Scientist: The target is a putative Crp/Fnr family transcriptional regulator from Alphaproteobacteria.

Target sequence: MSEPVIDIGVLERVGAAAAQFAPGERIFVQDDGGDCMYVVRSGRVSIKAGGMVLENIEANGVFGEMSLIDGSPRSATAVAEEPTEVLPIDRAAFHELVRHDPEFALRLMRLLAGRIRRTNESL

Starting antibody Fv: VH: QVQLQESGPGLVKPSQTLSLTCTVSGYIKNPFAPSNWIRQHPGKGLEWIGYIFLGVYTDYNPSLKSRVTISRDTSKNQFSLKLSSVTAADTAVYYCARMHLGDNYWGQGTLVTVSS VL: DVVMTQSPLSLPVTLGQPASISCRSSQSVTDDFFGKFLEWFQQRPGQSPRLLIYGASNRASGVPDRFSGSGSGTDFTLKISRVEAEDVGVYYCYQSLEMPPTFGQGTKLEIK

Here is the predicted structure of the unmutated complex.
Amino acid sequence: MSEPVIDIGVLERVGAAAAQFAPGERIFVQDDGGDCMYVVRSGRVSIKAGGMVLENIEANGVFGEMSLIDGSPRSATAVAEEPTEVLPIDRAAFHELVRHDPEFALRLMRLLAGRIRRTNESL
Amino acid sequence: QVQLQESGPGLVKPSQTLSLTCTVSGYIKNPFAPSNWIRQHPGKGLEWIGYIFLGVYTDYNPSLKSRVTISRDTSKNQFSLKLSSVTAADTAVYYCARMHLGDNYWGQGTLVTVSS
Amino acid sequence: DVVMTQSPLSLPVTLGQPASISCRSSQSVTDDFFGKFLEWFQQRPGQSPRLLIYGASNRASGVPDRFSGSGSGTDFTLKISRVEAEDVGVYYCYQSLEMPPTFGQGTKLEIK
Repeated sequence: MSEPVIDIGVLERVGAAAAQFAPGERIFVQDDGGDCMYVVRSGRVSIKAGGMVLENIEANGVFGEMSLIDGSPRSATAVAEEPTEVLPIDRAAFHELVRHDPEFALRLMRLLAGRIRRTNESL
Repeated sequence: QVQLQESGPGLVKPSQTLSLTCTVSGYIKNPFAPSNWIRQHPGKGLEWIGYIFLGVYTDYNPSLKSRVTISRDTSKNQFSLKLSSVTAADTAVYYCARMHLGDNYWGQGTLVTVSS
Repeated sequence: DVVMTQSPLSLPVTLGQPASISCRSSQSVTDDFFGKFLEWFQQRPGQSPRLLIYGASNRASGVPDRFSGSGSGTDFTLKISRVEAEDVGVYYCYQSLEMPPTFGQGTKLEIK
């Protein structure tokens, strides 16, 4: 089991304002604007582009970080594959997370490096 | 709608610990909003005391840091302020607030008087 | 600490006329990546503070469009296009980029 980007104990302390999605619902669509990333609290999210599933994100996983980091449009579509709850992290929340938990930033960087490496290997 | 309410003693003796609780009710839209304590001295402006973020991370005004503890009780949907070794200079209206961009909610405020 | 200096400290205004409040910070409260860490609060007599503007220029929900905010770096302005009787109170600017977060001294708006 890979280490989660956000500490599990911290996630359990977060209040109950989670967004809920039914199976097949889209959380965001490729090329849409986006200003937050998400943490999966429960369920599963698939990341899709070009008719392919690029990644499956399970509980405690994160997605949507690229638009938050660089302001670019969503690079893929995120779809709930089962009943799913997510926690949105906007730029202000991201700022507070990095300030209090620098290891969050390091874990996110390692996650991104892994995603880049997988993309390079598929070329 | 989120509502915040301060509670605690309105009168505290010098050198004692001021202890306040903020009860949060209603639907919390942003789970990442910091929970703050802010005070207002009689006839004066606002002073940030500190906050708790995600129930575990705290930060305090350096002017008060040696005397302040902020904590959260998840089971009661409450967060609290303790200010030790109080003097008359700590007499103020104390507010709790959840502050995150446009989602900004304040309690009604509670006057705490430090007097013998 | 970042010092937030408001001008004027007292602002008598005739009903229906515009009002403008300046806030200057002792260092920049704008970050290229995270945005502008400048808010405006209104405190009506006997009430707790209420958010008017966040991120220097975004109106909070339920705030009339006669209120607007602008500025960047160290210089910020709150404007009221047409002052109404309900606008009486004290207005505070607030920064949260540098810890500790700090408020301006307040500007007391009164109807003359």

Colleague: The structures and binding effects here, however plausible, are computed predictions rather than measurements.

Scientist: Numbering each chain sequentially, how does VH Lys29→Arg affect predicted affinity?

Colleague: It has no discernible effect, so the starting design remains the current lead. In CDR-H1, Lys29 only grazes the target's Ala17, and arginine makes no lasting contact. Exchanging positive side chains at this fringe seems to matter little.

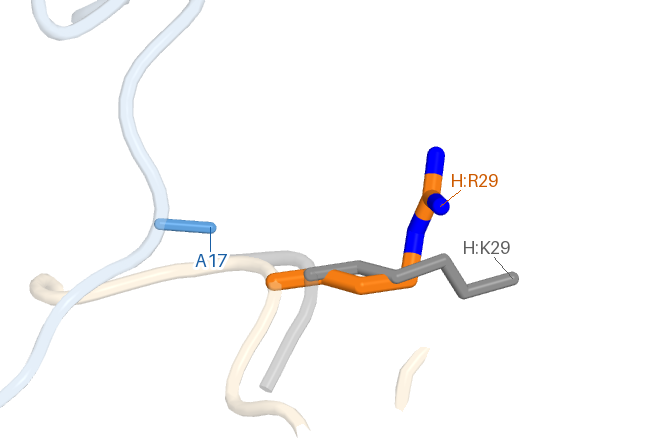
VH Lys29→Arg near target Ala17, with the old side chain gray, the new one orange and target residues blue. In every panel, a dashed line is a polar contact in that particular model; a bond that most other predictions lack is treated as absent in the text.

Scientist: Is the VH His100→Lys variant predicted to bind worse than the current lead?

Colleague: Yes, far worse. This CDR-H3 histidine hydrogen-bonds to the target's Asp90 and rests against it, Ala92 and Ala93. Lysine merely brushes Asp90 and Ala92. Its charge might seem suited to an aspartate, but a flexible chain apparently cannot replace a compact ring that both bonds and packs.

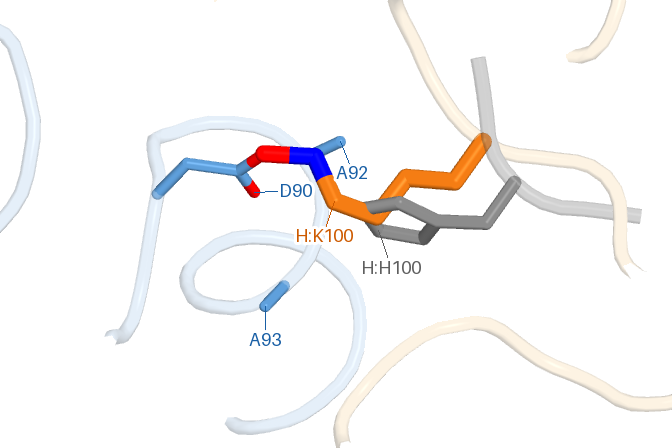
VH His100→Lys beside target Asp90, Ala92 and Ala93.

Scientist: After VH Tyr51→Phe, is binding expected to be more or less avid?

Colleague: Less avid, it seems. Tyr51 in CDR-H2 packs against and hydrogen-bonds to Glu96 and His100 on a target helix. Phenylalanine, lacking the hydroxyl, keeps only the packing on target His100. New hydrogen bonds elsewhere, from VH Asn30 to target Asp90 and VH Tyr57 to target Asp101, apparently don't compensate.

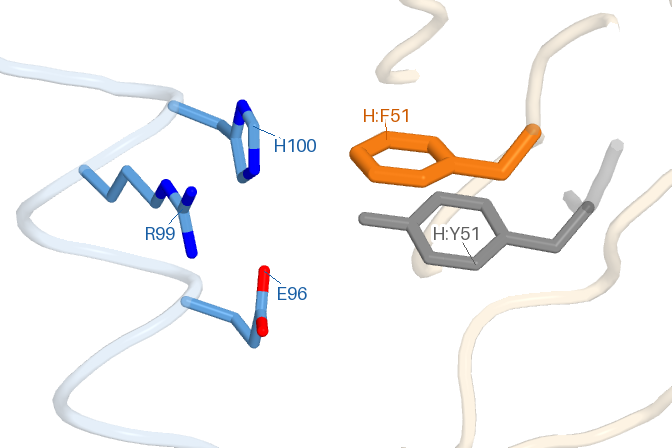
VH Tyr51→Phe with target Glu96, Arg99 and His100.

Scientist: Which way does predicted affinity move with VL Phe34→Tyr?

Colleague: Downward. Phe34 in CDR-L1 lies against the target's Phe94 and His95. Tyrosine keeps His95 but trades Phe94 for Arg91, and its hydroxyl gains no hydrogen bond. A polar tip may sit poorly beside that aromatic target residue.

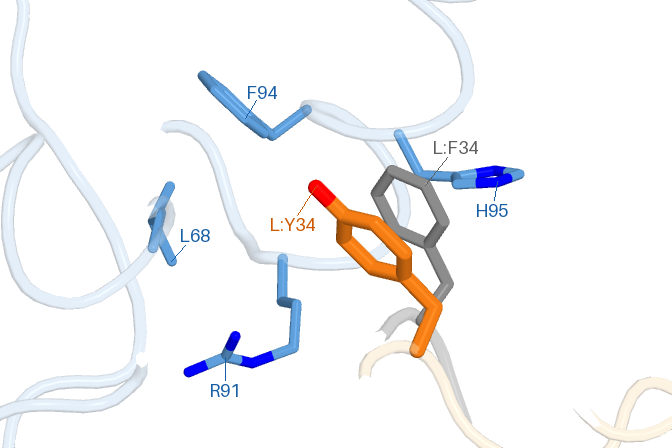
VL Phe34→Tyr among target Leu68, Arg91, Phe94 and His95.

Scientist: Evaluate the effect of VL Leu97→Asn on computed affinity.

Colleague: It decreases. Leu97 in CDR-L3 just reaches the target's His95, and asparagine is equally tenuous at Arg99. VH Tyr51 also stops packing against target Glu96, but these small shifts don't clearly explain the decline.

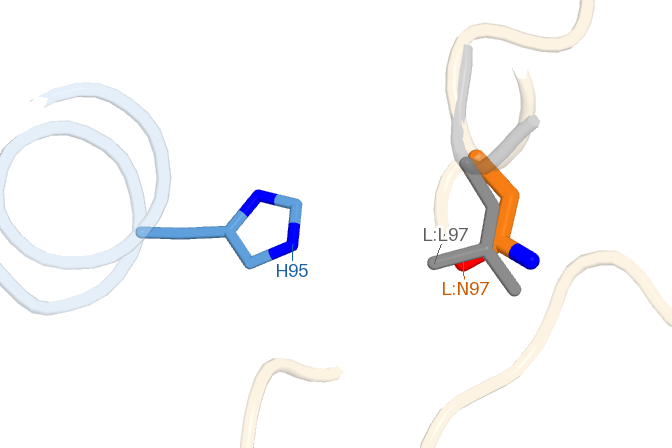
VL Leu97→Asn near target His95.

Scientist: Does the VH Leu54→Val variant bind worse in the predictions?

Colleague: No, better, and it becomes the current lead. Leu54 in CDR-H2 contacts the target's Val10, whereas valine contacts both Val10 and Val14. VH Phe32 also gains target Val14, and VL Phe34 gains target Arg91. The shorter, branched side chain may let these hydrophobic surfaces settle closer together.

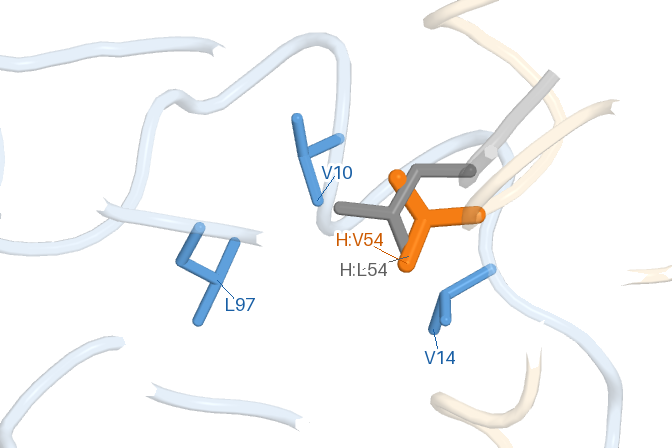
VH Leu54→Val with target Val10, Val14 and Leu97.

Scientist: With VH Val54 in place, does VL Phe34→Tyr make modelled binding more or less avid?

Colleague: Less avid again. Tyrosine retains the target's Arg91 and His95 but loses Phe94. CDR-H1 also shifts, gaining contacts at target Ala16 and Ala17 while giving up Val14, Leu87 and Pro88. Losing Phe94 in both backgrounds suggests that this contact matters.

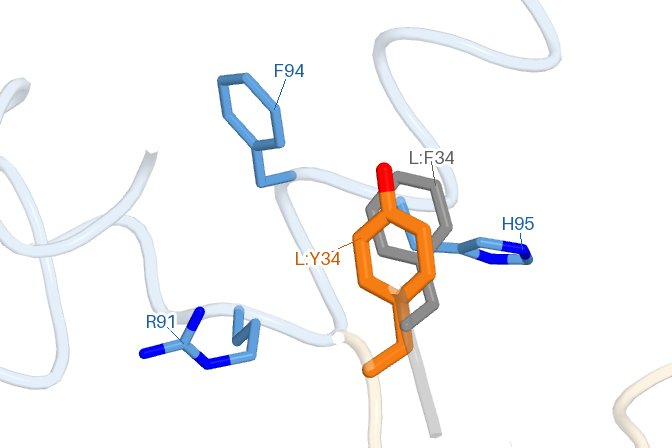
VL Phe34→Tyr beside target Arg91, Phe94 and His95.

Scientist: Where does predicted affinity go with VH Gly55→Leu?

Colleague: Sharply downward. The backbone of Gly55, in CDR-H2, hydrogen-bonds to the target's Arg13. Leucine packs against Arg13 but loses that bond, and VH Pro31 leaves target Leu87 and Pro88. Glycine allows backbone angles that other residues resist, so leucine may distort the loop.

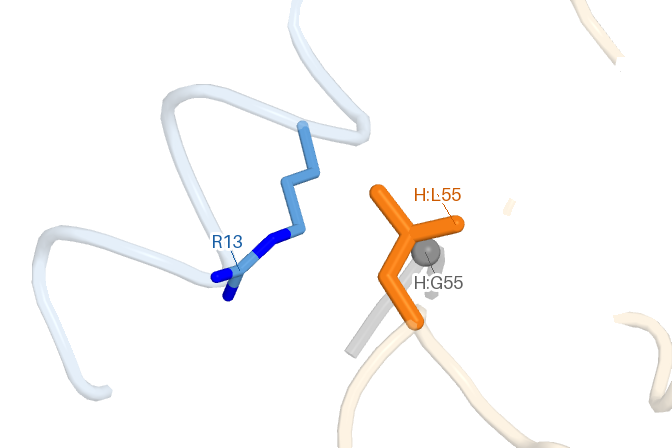
VH Gly55→Leu next to target Arg13.

Scientist: What is the expected effect of VH Phe32→Tyr on affinity?

Colleague: A large decrease. Phe32 in CDR-H1 occupies a hydrophobic patch formed by the target's Val14, Leu87, Pro88, Ile89, Ala93 and Leu97. Tyrosine reaches Leu11 and hydrogen-bonds to the Pro88 backbone, but loses Val14, Leu87 and Leu97. Accommodating the hydroxyl probably displaces the ring, costing more than the bond repays.

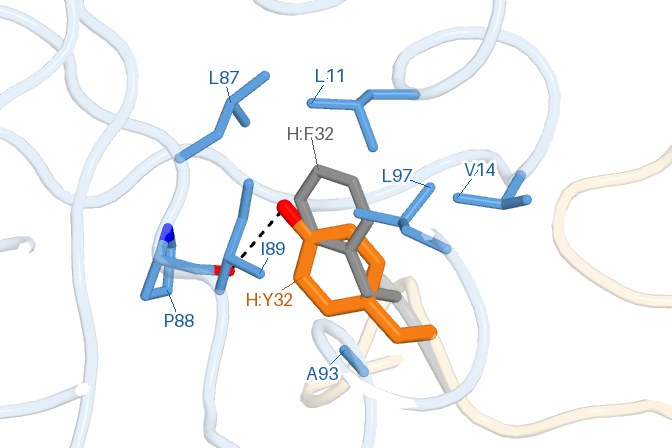
VH Phe32→Tyr amid target Leu11, Val14, Leu87, Pro88, Ile89, Ala93 and Leu97.

Scientist: Is VH Gly55→Ser predicted to be worse than the current lead?

Colleague: Yes, worse, though less severely than leucine. Serine also loses the backbone bond to the target's Arg13, and only skims Val10 and Glu12. Since a small polar residue and a large hydrophobic one both do harm, the loop probably depends on glycine's flexibility or lack of bulk.

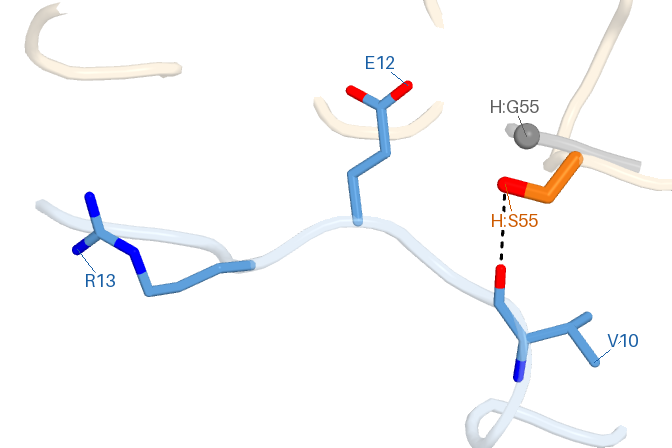
VH Gly55→Ser near target Val10, Glu12 and Arg13.

Scientist: After VH Tyr57→Phe, does the modelled antibody bind more or less avidly?

Colleague: Less avidly, it appears. Tyr57 in CDR-H2 spans the target's Val10 and His100. Phenylalanine keeps His100 but exchanges Val10 for Asp101, and CDR-H1 loses some packing. The hydroxyl may help position the ring, though it has no evident hydrogen bond to the target in the current lead.

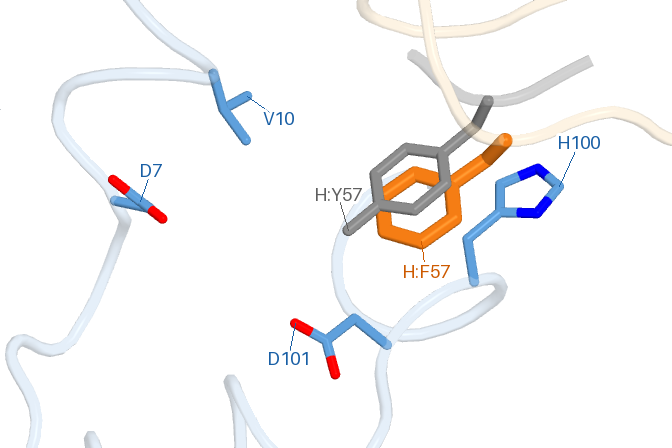
VH Tyr57→Phe with target Asp7, Val10, His100 and Asp101.

Scientist: Which direction does computed affinity take with VH Val56→Gln?

Colleague: Steeply downward. Val56 in CDR-H2 nestles against Val10 and Arg13 on a target helix. With glutamine there is no reliable placement, so I can't describe new contacts. A longer, polar side chain plausibly fits badly where valine supplies compact hydrophobic packing.

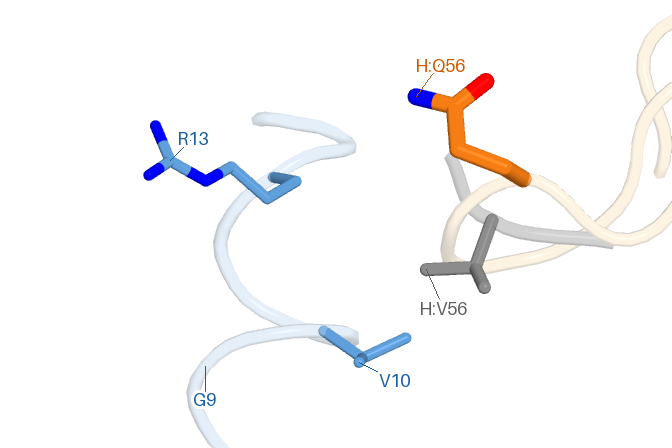
VH Val56→Gln near target Gly9, Val10 and Arg13.

Scientist: Assess how VH Pro31→Asp affects predicted affinity.

Colleague: It increases, and this variant becomes the current lead, keeping VH Val54. Pro31 in CDR-H1 leans on the target's strand at Leu87 and Pro88. Aspartate instead lies along a target loop at Val14, Gly15 and Ala16, hydrogen-bonding to the backbone of Gly15, Ala16 and Ala17. A carboxylate suits exposed backbone NH groups, which probably outweighs the lost strand contacts and VH Phe32's separation from target Val14.

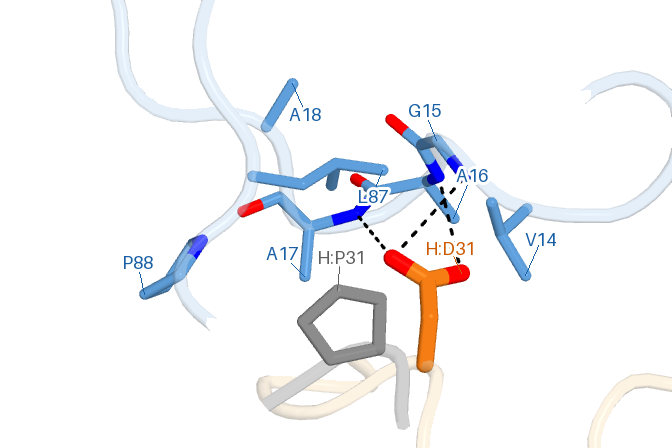
VH Pro31→Asp with target Val14 through Ala18, Leu87 and Pro88.

Scientist: Is the VL Phe37→Tyr variant expected to bind worse than this lead?

Colleague: No, they're comparable, so phenylalanine stays. Either ring at this CDR-L1 position rests on the target's His95, and tyrosine adds a hydrogen bond to it. That bond may only repay the cost of taking the polar groups out of water.

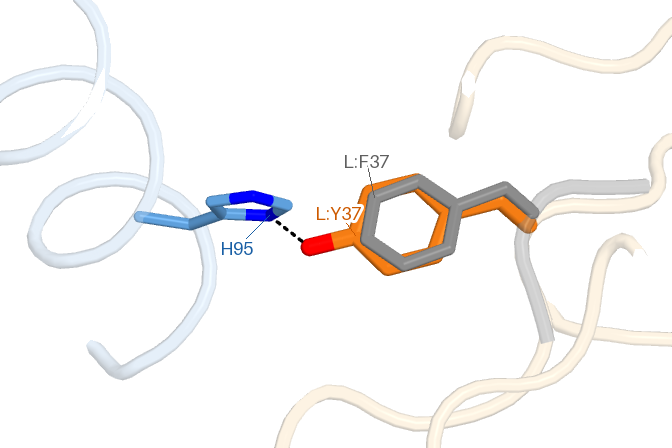
VL Phe37→Tyr against target His95.

Scientist: After VH Phe32→Arg, is predicted binding more or less avid?

Colleague: Much less avid, it seems. In the current lead, Phe32 packs against the target's Ile89 and Ala93, while arginine yields no trustworthy bound arrangement. Target Asp90 is nearby, but taken with the tyrosine result, this suggests the patch tolerates neither a charge nor a polar tip.

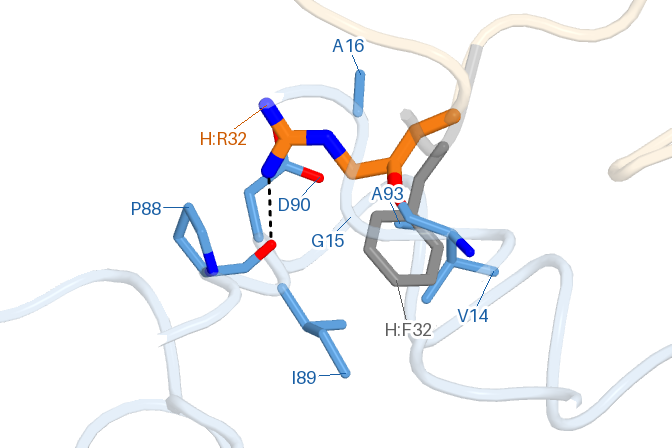
VH Phe32→Arg with target Val14, Gly15, Ala16, Pro88, Ile89, Asp90 and Ala93.

Scientist: Which way does modelled affinity move with VL Phe34→Trp?

Colleague: It stays put, and the lead keeps phenylalanine. Tryptophan contacts the same target residues: Arg91, Phe94 and His95. Unlike tyrosine, it preserves Phe94, which fits the idea that this contact matters more than ring size.

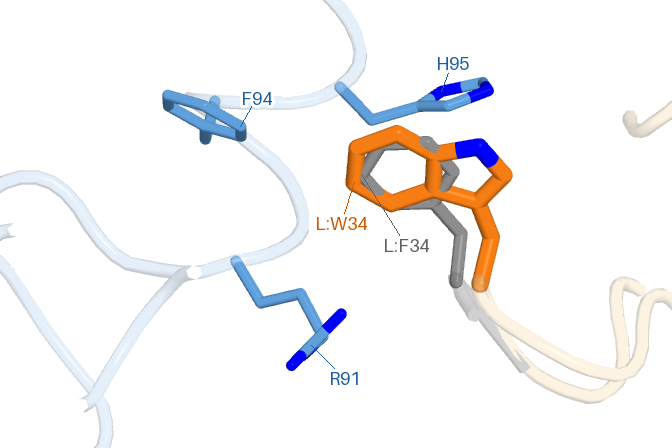
VL Phe34→Trp beside target Arg91, Phe94 and His95.

Scientist: Evaluate VH Asn30→Thr for its effect on predicted affinity.

Colleague: Affinity increases, making this the current lead. Asn30 in CDR-H1 grazes the target's Ala17 and Asp90, and threonine grazes only Ala17, so its own contacts don't explain the gain. However, VH Ile28 now packs against target Ala16, and VH Pro34 against target Glu96. The branched threonine may favor a better-fitting loop shape.

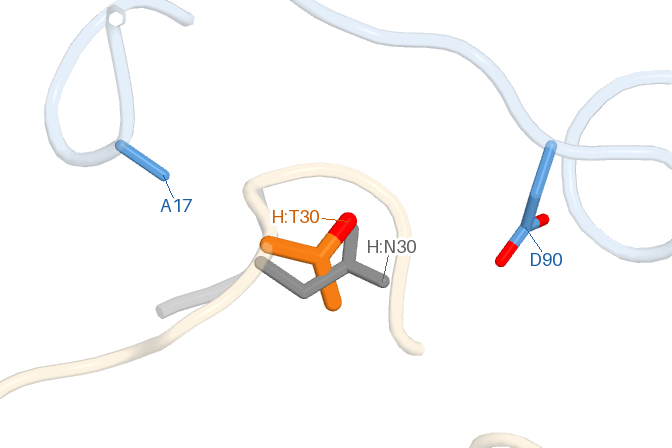
VH Asn30→Thr near target Ala17 and Asp90.

Scientist: Which design comes out best overall?

Colleague: That one, combining VH Leu54→Val, Pro31→Asp and Asn30→Thr with an unchanged VL. It is predicted to bind far better than the start, and its interface is modelled with confidence.

Final sequences: VH: QVQLQESGPGLVKPSQTLSLTCTVSGYIKTDFAPSNWIRQHPGKGLEWIGYIFVGVYTDYNPSLKSRVTISRDTSKNQFSLKLSSVTAADTAVYYCARMHLGDNYWGQGTLVTVSS VL: DVVMTQSPLSLPVTLGQPASISCRSSQSVTDDFFGKFLEWFQQRPGQSPRLLIYGASNRASGVPDRFSGSGSGTDFTLKISRVEAEDVGVYYCYQSLEMPPTFGQGTKLEIK

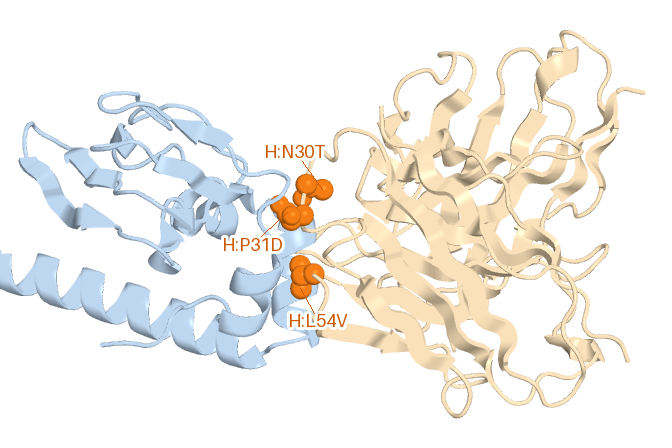
The whole final complex, with the target pale blue, the binder pale orange and side chains that differ from the start as orange spheres.

Scientist: So what does this target want from a binder?

Colleague: The predictions favor compact hydrophobic side chains at the target's Val10 and Val14, supplied by VH Val54 and Val56 with a glycine between them, and VH Phe32 against target Ile89 and Ala93. Along the target's helix, they favor aromatic rings: phenylalanine or tryptophan at VL 34 for Phe94, phenylalanine or tyrosine at VL 37 for His95, and VH Tyr57 for His100.

Polar groups are favored where they have well-placed partners: VH Asp31 at the backbone of target Gly15 through Ala17, VH His100 at target Asp90, and VH Tyr51 at target Glu96 and His100. Threonine at VH 30 and leucine at VL 97 are preferred to asparagine, perhaps indirectly.

The predictions argue against tyrosine or arginine at VH 32, glutamine at VH 56, lysine at VH 100 and tyrosine at VL 34. They also disfavor replacing VH Gly55 or removing the hydroxyl from VH Tyr51 or Tyr57. An added hydrogen bond or a nearby opposite charge is no assurance of improvement, especially when it costs existing packing.